# Minibinder mutations at a strand and helix of MinC

This site on MinC, the probable septum site-determining protein from Pseudomonadota, posed a mixed chemical problem. A binder had to satisfy the backbone hydrogen bonds of an exposed strand, cover the hydrophobic side chains beside it, and accommodate a helix bearing both acids and lysines.

Target sequence: MMVYIMNAFDIKSTKMDVLSISLHTSDLFDLEDVLVKLGKKFQESGVVPFVLDVQEFDYPESLDLAALVSLFSRHGMQILGLKHSNERWAAAAMKYHLLFCLSHSENVKELGQVEVQKTEDGQKARKTVLITSPVRTGQQVYAEDGDLIVTGAVSQGAELIADGNIHIYAPMRGRALAGAKGDTSARIFIHSMQAELVSVAGIYRNFEQDLPNHLHKQPVQILLQDNRLVISAIGSE

Starting 80-residue minibinder: GIETFSREEAVEAMRKYFPEYKNIDVSTMEAFRGGNPIVFVFKSKDGKDTLAVVKNDKPLLYVQMRSRQFAEEARERILS

Predicted structure:
């Protein structure tokens, strides 16, 4: 005898607004001190479901997720899922039966409000990070307080980040984020333009399928002009 | 007692402790200190009521709230 699944229930698509809590500390004692004071208000409203944004933490091992889930639950706050820009968190979420929400609106943790960078007179010399090997899917390179030069091919799913300029003298198929701390004068130079995403000072553009033909695989530069990303061929007038 | 920040002081403190957040309607920003903790209450630019908490000069939480009233009551409890 076959049981008819459609007779037992209906399948419909629905949408739910889920609240967000961004975690900025791993200190469970400081968290509980605040949550004890919040808990009665949340309990009066019933159990409050939310997504825990853990973007501030690069690796799941830096958080005691079991303790965090228990702590919030004791105070009427049900964690439904984890939110992070790196997929390495997906397995951790699954282990604790949490949804994983990949954050596509955040490229780098320190990319937020962008202010005009003011430097002291006689600016300190920046250090340039040089990468001569390929940058592979899932790898991230960050040039803190300086420029990044890459001469190896950059794979789809690889991420290049610099506080200054980024120079890519190779095929670029990944993501490049220049001026990561807000330097609006930063530029990205790409020998063969195939990037998934480019960003300068937190302003970004995705190119999944729609790069103009005249720029595809061409040498280009990317910069901000009037708070918009401008992409132009190198050597054009 | 509870110390209330001027709006300018509140925005400055918010930028100090939570520099990564761009989606803030600064015209709605309020901040309060009750000894150790500082609590911020504001709206995001898309109108979501938000509460943020600092303790021991470190950020702890940044929380969407159901309403402004809920955020204000939460603030009072944290600072009591």
């Amino acid at each position: 005898m076959m049981v008819y699944i459609m007779n037992a229930f209906d399948i419909k698509s629905t949408k739910m607004d889920v609240l967000s809590i961004s975690l900025h500390t791993s200190d469970l004692f400081d968290l509980e001190d605040v949550l004890v004071k919040l808990g009665k208000k949340f309990q009066e409203s019933g159990v409050v479901p939310f997504v825990l944004d853990v973007q501030e933490f690069d690796y799941p091992e830096s958080l005691d997720l079991a303790a965090l889930v228990s702590l919030f639950s004791r105070h009427g706050m049900q964690i439904l899922g984890l939110k992070h820009s790196n997929e390495r968190w997906a397995a951790a979420a699954m282990k604790y039966h949490l949804l994983f929400c990949l954050s596509h609106s955040e490229n780098v943790k320190e990319l937020g409000q962008v202010e005009v960078q003011k430097t002291e007179d006689g600016q300190k010399a920046r250090k340039t990070v040089l990468i001569t090997s390929p940058v592979r899917t899932g790898q991230q390179v960050y040039a803190e307080d300086g420029d990044l030069i890459v001469t190896g091919a950059v794979s789809q799913g690889a991420e290049l980040i610099a506080d200054g300029n980024i120079h890519i003298y190779a095929p670029m198929r990944g993501r490049a984020l220049a001026g990561a701390k807000g330097d609006t004068s930063a530029r990205i130079f790409i020998h063969s333009m195939q990037a998934e995403l480019v960003s300068v000072a937190g302003i970004y553009r995705n190119f999944e399928q729609d790069l103009p033909n005249h720029l595809h695989k061409q040498p280009v530069q990317i910069l901000l002009q009037d708070n918009r990303l401008v992409i132009s061929a190198i050597g054009s007038e | 007692g509870i110390e209330t920040f001027s709006r300018e002081e509140a925005v400055e403190a918010m930028r100090k402790y939570f520099p990564e957040y761009k989606n803030i309607d600064v015209s709605t920003m309020e901040a309060f200190r009750g000894g150790n903790p500082i609590v911020f209450v504001f709206k995001s630019k898309d109108g979501k009521d938000t509460l943020a908490v600092v303790k021991n000069d470190k950020p702890l939480l940044y929380v969407q709230m159901r309403s402004r009233q809920f955020a204000e009551e939460a603030r009072e409890r944290i600072l009591s």

All structures and binding effects here were computed, and none was measured. Each trial mutated the best binder so far, called the parent. Residues belong to the binder unless assigned to the target.

## Trial 1: leucine 60 to asparagine, arginine 66 to tyrosine, alanine 74 to tyrosine

Leu60 paired its backbone with target His24 and lay against target Thr25 and Asp30. Arg66 touched target Val48, and Ala74 grazed target Leu38.

In predicted binding, the parent had a large advantage and was kept. The variant could not be placed reliably, so no contacts explained the loss or singled out a mutation.

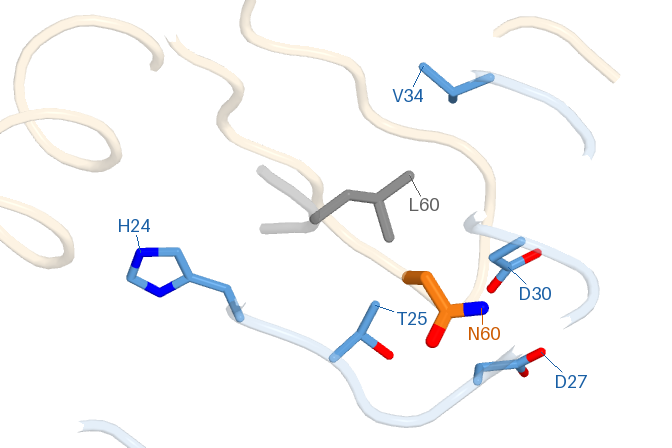
Leucine 60 (gray) to asparagine (orange), overlaid on the parent's pose near target His24, Thr25 and Asp30 (blue). In every panel, a dashed line is a polar contact in that particular model; the description keeps to bonds found in a majority of the models.

## Trial 2: glutamate 73 to proline

Glu73, in the binder's second helix, formed a salt bridge with target Lys41.

The predicted outcome for engagement was a large loss, and the parent stayed. No dependable pose emerged. Proline lacks a backbone amide hydrogen and probably disrupted the helix.

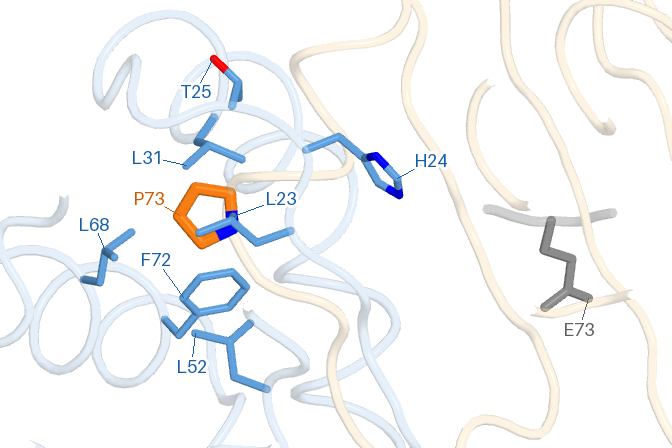
Glutamate 73 to proline, overlaid on the parent's pose, with target Leu23, His24 and Leu31 drawn.

## Trial 3: tyrosine 21 to glycine, methionine 65 to tryptophan

Tyr21 hydrogen-bonded to target Ser22 and His24, while Met65 rested on target Phe42.

The model expected binding to fall sharply, and the pair was dropped. The variant's placement was uncertain. Glycine may have loosened its loop, or tryptophan may have been too bulky.

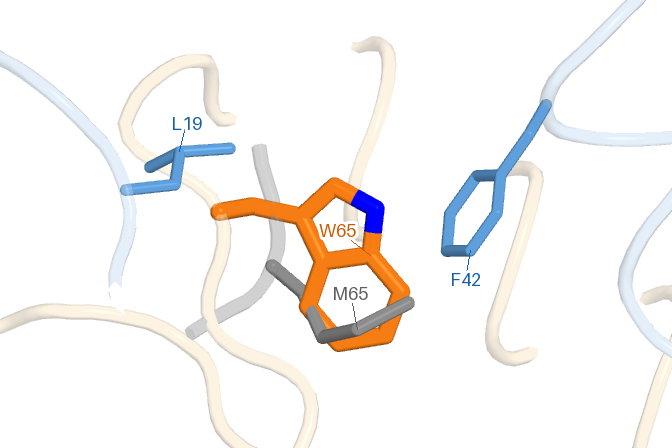
Methionine 65 to tryptophan, overlaid on the parent's pose beside target Leu19 and Phe42.

## Trial 4: proline 37 to lysine

Pro37, in the second strand, had no lasting target contact.

So mutated, the binder was predicted to bind far more strongly, and it became the parent. The new lysine bridged to target Asp33 despite the nearby target Lys37. Leu60 gained a backbone bond to target Thr25, and Tyr62 settled against target Ser22 and His24 as Tyr21 let go of them. Both the charge pair and the removal of proline from a strand plausibly helped.

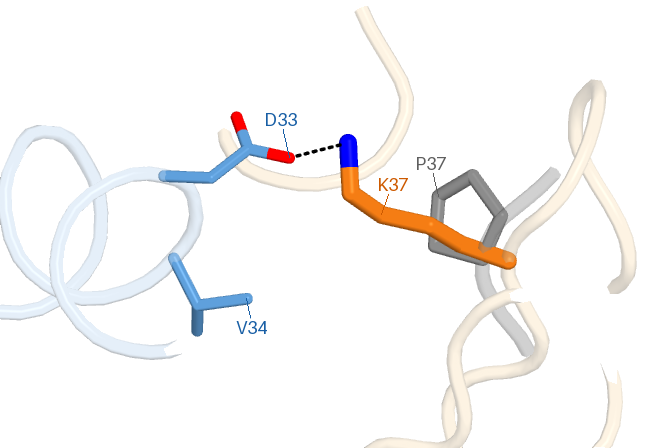
Proline 37 to lysine, beside target Asp33 and Val34.

## Trial 5: glutamine 64 to glutamate, isoleucine 78 to valine

Gln64, in the fourth strand, touched target Leu19 and hydrogen-bonded to the backbone of target Ser20. Ile78 met target Val34.

With both introduced, predicted affinity held about steady, and the parent stayed. Glu64 preserved the strand contacts, and Val78 reached target Val34 and Leu38. Their similar shapes probably made them adequate substitutes.

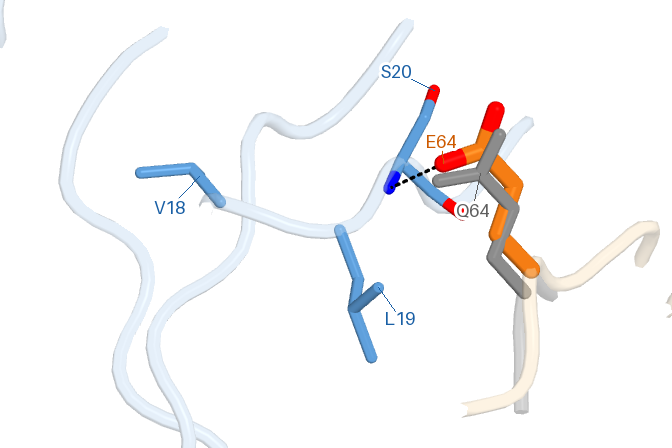
Glutamine 64 to glutamate, beside target Val18, Leu19 and Ser20.

## Trial 6: glutamate 73 to lysine

Glu73 lay against target Lys41 and paired with its charge.

The reversal seemed binding-neutral in the model and was not kept. Lys73 put like charges together, suggesting that the salt bridge mattered little and that proline had harmed the backbone instead.

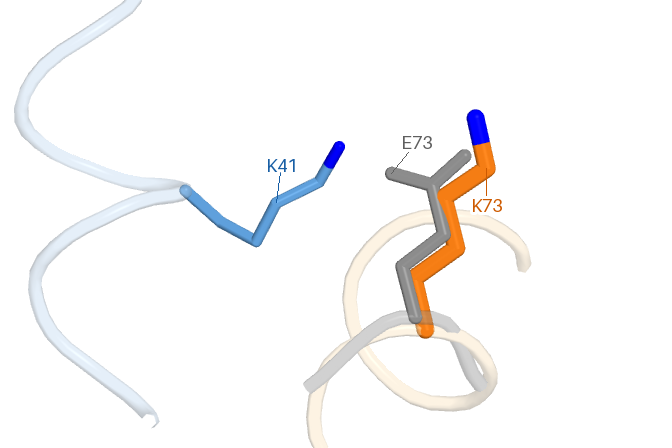
Glutamate 73 to lysine, beside target Lys41.

## Trial 7: phenylalanine 18 to threonine, lysine 37 to isoleucine, alanine 74 to proline

Phe18 rested on target His24, binder Lys37 bridged to target Asp33, and Ala74 brushed target Leu38.

The predicted advantage went heavily to the parent, which stayed. Thr18 lost contact, Ile37 gave up the bridge, and Pro74 met target Leu38 but put proline in a helix. Any of these could have been responsible.

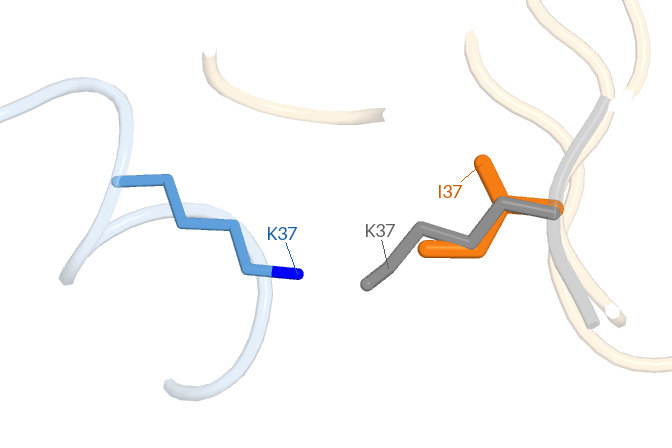
Binder lysine 37 to isoleucine near target Lys37, with the parent overlaid on the new pose.

## Trial 8: leucine 61 to valine, glutamate 73 to lysine

Leu61, in the fourth strand, lightly touched a target patch including Ile21, Leu31 and Leu35. Glu73 bridged to target Lys41.

The computed outcome was a large loss, and neither mutation was kept. Val61 met target Ile21, but the pose shifted and Leu60 lost its backbone bond to target Thr25. Since Lys73 alone had been neutral, the likelier cause was valine's shorter reach.

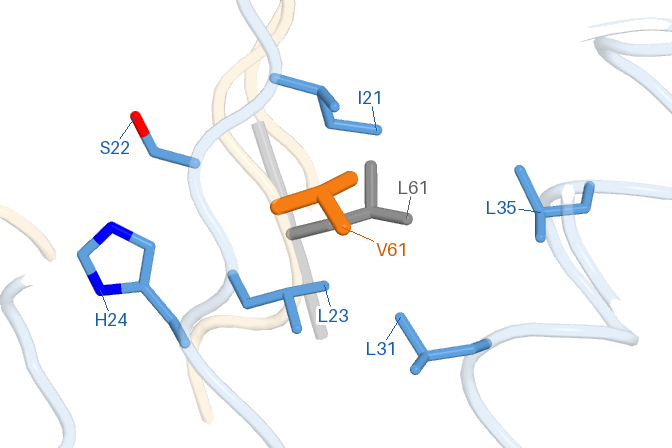
Leucine 61 to valine, among target Ile21, Leu31 and Leu35.

## Trial 9: tyrosine 62 to isoleucine, arginine 66 to proline

Tyr62 paired its backbone with target Ser22 and leaned on target His24. Arg66, in the following loop, touched target Val48.

The model expected binding to rise, and the variant became the parent. Ile62 kept the strand contacts, Pro66 covered target Leu19 and Phe42, and Leu61 settled onto target Ile21. Isoleucine suits strands, and proline may have stiffened the loop while adding nonpolar contact, but their effects were not separated.

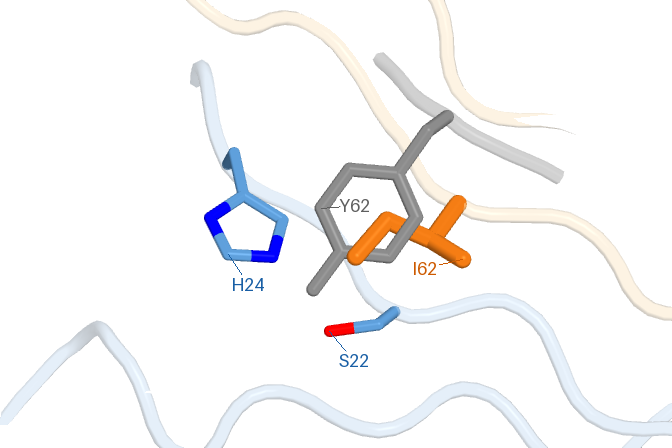
Tyrosine 62 to isoleucine, beside target Ser22 and His24.

## Trial 10: leucine 61 to aspartate, phenylalanine 70 to tyrosine

Leu61 sat against target Ile21, and Phe70, in the second helix, against target Lys41 and Phe42.

Mutated this way, the binder was predicted to bind far less strongly, so the parent stayed. The variant took a different pose, with Asp61 bridging to target Arg205 and Tyr70 making no steady contact. The cost of burying a carboxylate probably disfavored the original site, though tyrosine may have contributed.

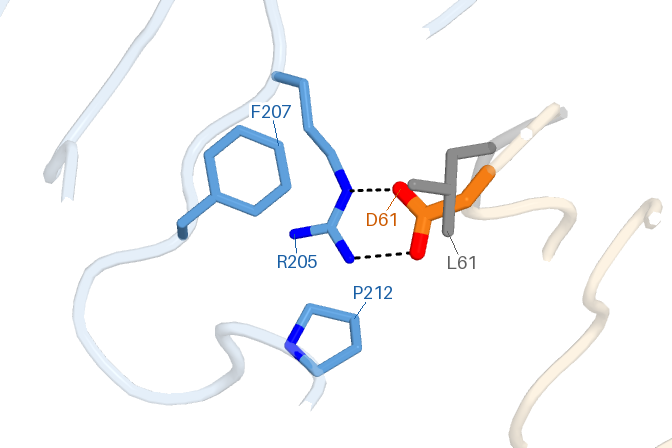
Leucine 61 to aspartate near target Arg205, Phe207 and Pro212, with the parent overlaid on the new pose.

## Trial 11: glutamate 20 to arginine, threonine 50 to phenylalanine, arginine 77 to leucine

Glu20, in a loop, grazed target Glu56. Thr50, in the third strand, had no steady contact, and the helical Arg77 lay against target Lys37.

With these introduced, predicted affinity rose, and all were carried forward. Arg20 bridged to target Glu56, Phe50 brushed target Ser20, and Leu77 lay along target Lys41. Relieving like-charge encounters at 20 and 77 may have helped, although no mutation was isolated.

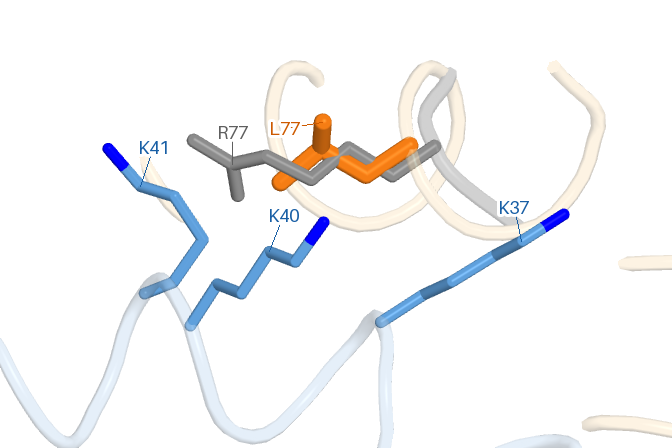
Arginine 77 to leucine, near target Lys37, Lys40 and Lys41.

## Trial 12: lysine 22 to leucine, leucine 61 to phenylalanine, glutamine 64 to glutamate

Lys22 had no regular partner. Leu61 touched target Ile21 and Leu31, and Gln64 ran along target Leu19 and Ser20.

The set seemed neutral for modelled binding and was not adopted. Leu22 touched target Ala180, Glu64 added a hydrogen bond to target Ser20, and Phe61 extended to target Val34, Leu35 and Leu38. The ring apparently fitted, but Val63 lost target Phe42, perhaps offsetting any gain.

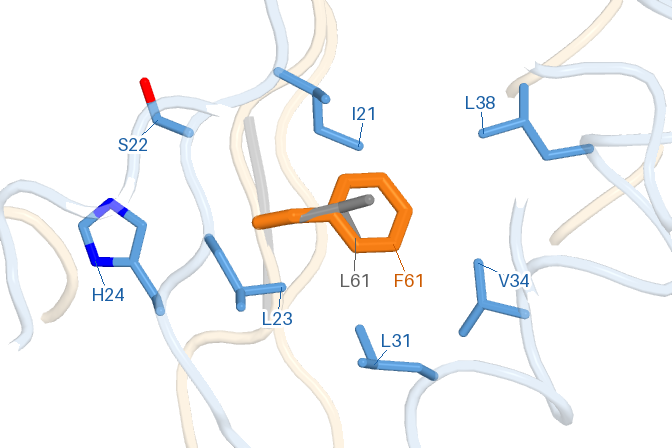
Leucine 61 to phenylalanine among target Ile21, Leu31, Val34 and Leu38, with the parent overlaid on the new pose.

## Trial 13: lysine 37 to tyrosine, leucine 60 to lysine, valine 63 to leucine

Binder Lys37 bridged to target Asp33, Leu60 lay on target Thr25 and Asp30, and Val63 nestled among target Ile21, Phe42 and Phe50.

The parent had a large predicted advantage and remained. Tyr37 only skimmed the target helix, while Lys60 kept its backbone bonds and bridged to target Asp30. Leu63 traded target Ile21 and Phe50 for target Leu38 and Met77. The lost bridge or the altered packing probably outweighed any benefit from the new charge pair.

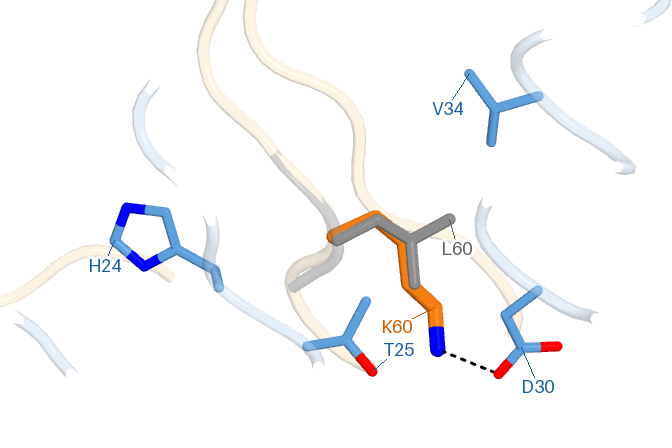
Leucine 60 to lysine, near target His24, Thr25 and Asp30.

## Trial 14: lysine 22 to leucine

Lys22 occupied a loop without persistent target contact.

The predicted outcome was essentially no change, and the parent stayed. Leu22 found no steady partner either, which likely explained the tie.

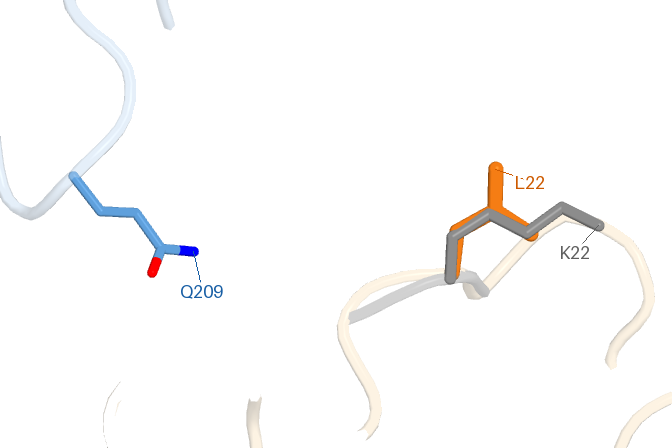
Lysine 22 to leucine, with target Gln209 drawn.

## Trial 15: glutamine 64 to tyrosine, leucine 77 to lysine

Gln64 bonded to the backbone of target Ser20 through both main chain and side chain. Leu77 rested on target Lys41.

The model expected binding to fall steeply, and the pair was dropped. Tyr64 kept the strand pairing but lost the side-chain bond, and Lys77 brought positive charge against target Lys41. Either could have hurt, though earlier parents had accommodated arginine at 77.

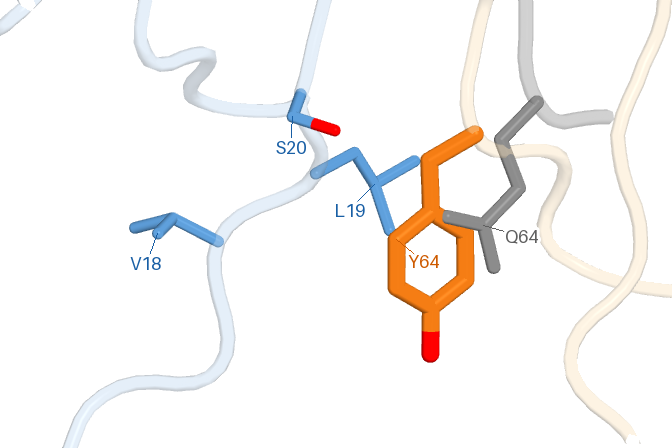
Glutamine 64 to tyrosine, beside target Val18, Leu19 and Ser20.

## Trial 16: arginine 20 to lysine, glutamine 64 to glutamate

Arg20 bridged to target Glu56, and Gln64 contacted target Leu19 and Ser20.

So mutated, the binder was expected to bind about as strongly, and the parent stayed. Lys20 only grazed target Glu56, while Glu64 added a hydrogen bond to target Ser20. Either the bridge mattered little or the new bond compensated.

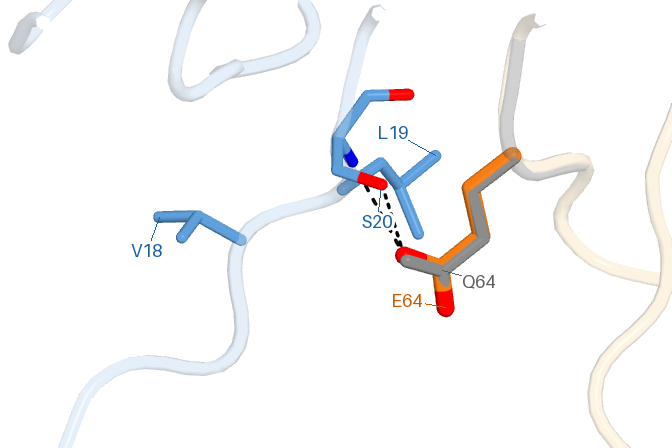
Glutamine 64 to glutamate beside target Leu19 and Ser20, with the parent overlaid on the new pose.

## The combined mutations and what the predictions favored

The trial 11 variant ranked best, with predicted binding far better than the start's. It differed by Arg20, Lys37, Phe50, Ile62, Pro66 and Leu77.

Best sequence: GIETFSREEAVEAMRKYFPRYKNIDVSTMEAFRGGNKIVFVFKSKDGKDFLAVVKNDKPLLIVQMPSRQFAEEARELILS

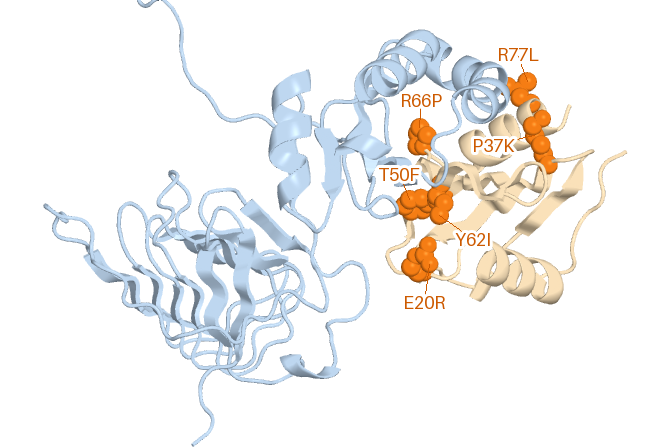
The whole final complex, with the target pale blue, the binder pale orange and the side chains that differ from the start as orange spheres.

The predictions favored a binder strand whose positions 60, 62 and 64 paired with the target backbone between Ser20 and Thr25. Position 61 suited a sizeable hydrophobic residue, leucine or phenylalanine, with valine at 63 and glutamine or glutamate at 64. Met65, Pro66 and Phe70 covered target Phe42, while Leu77 and Ile78 lined the target helix. Basic residues at 20, 37 and 55 faced the target's acids, with lysine in place of proline at 37 the only gain traced to a single mutation. The charges at 22 and 73 mattered little.

The predictions disfavored proline within the second helix and, most likely, a short or acidic residue at 61. Variants that replaced binder Lys37 or Leu60, or enlarged positions 63 to 65, also fared poorly, though always alongside other mutations.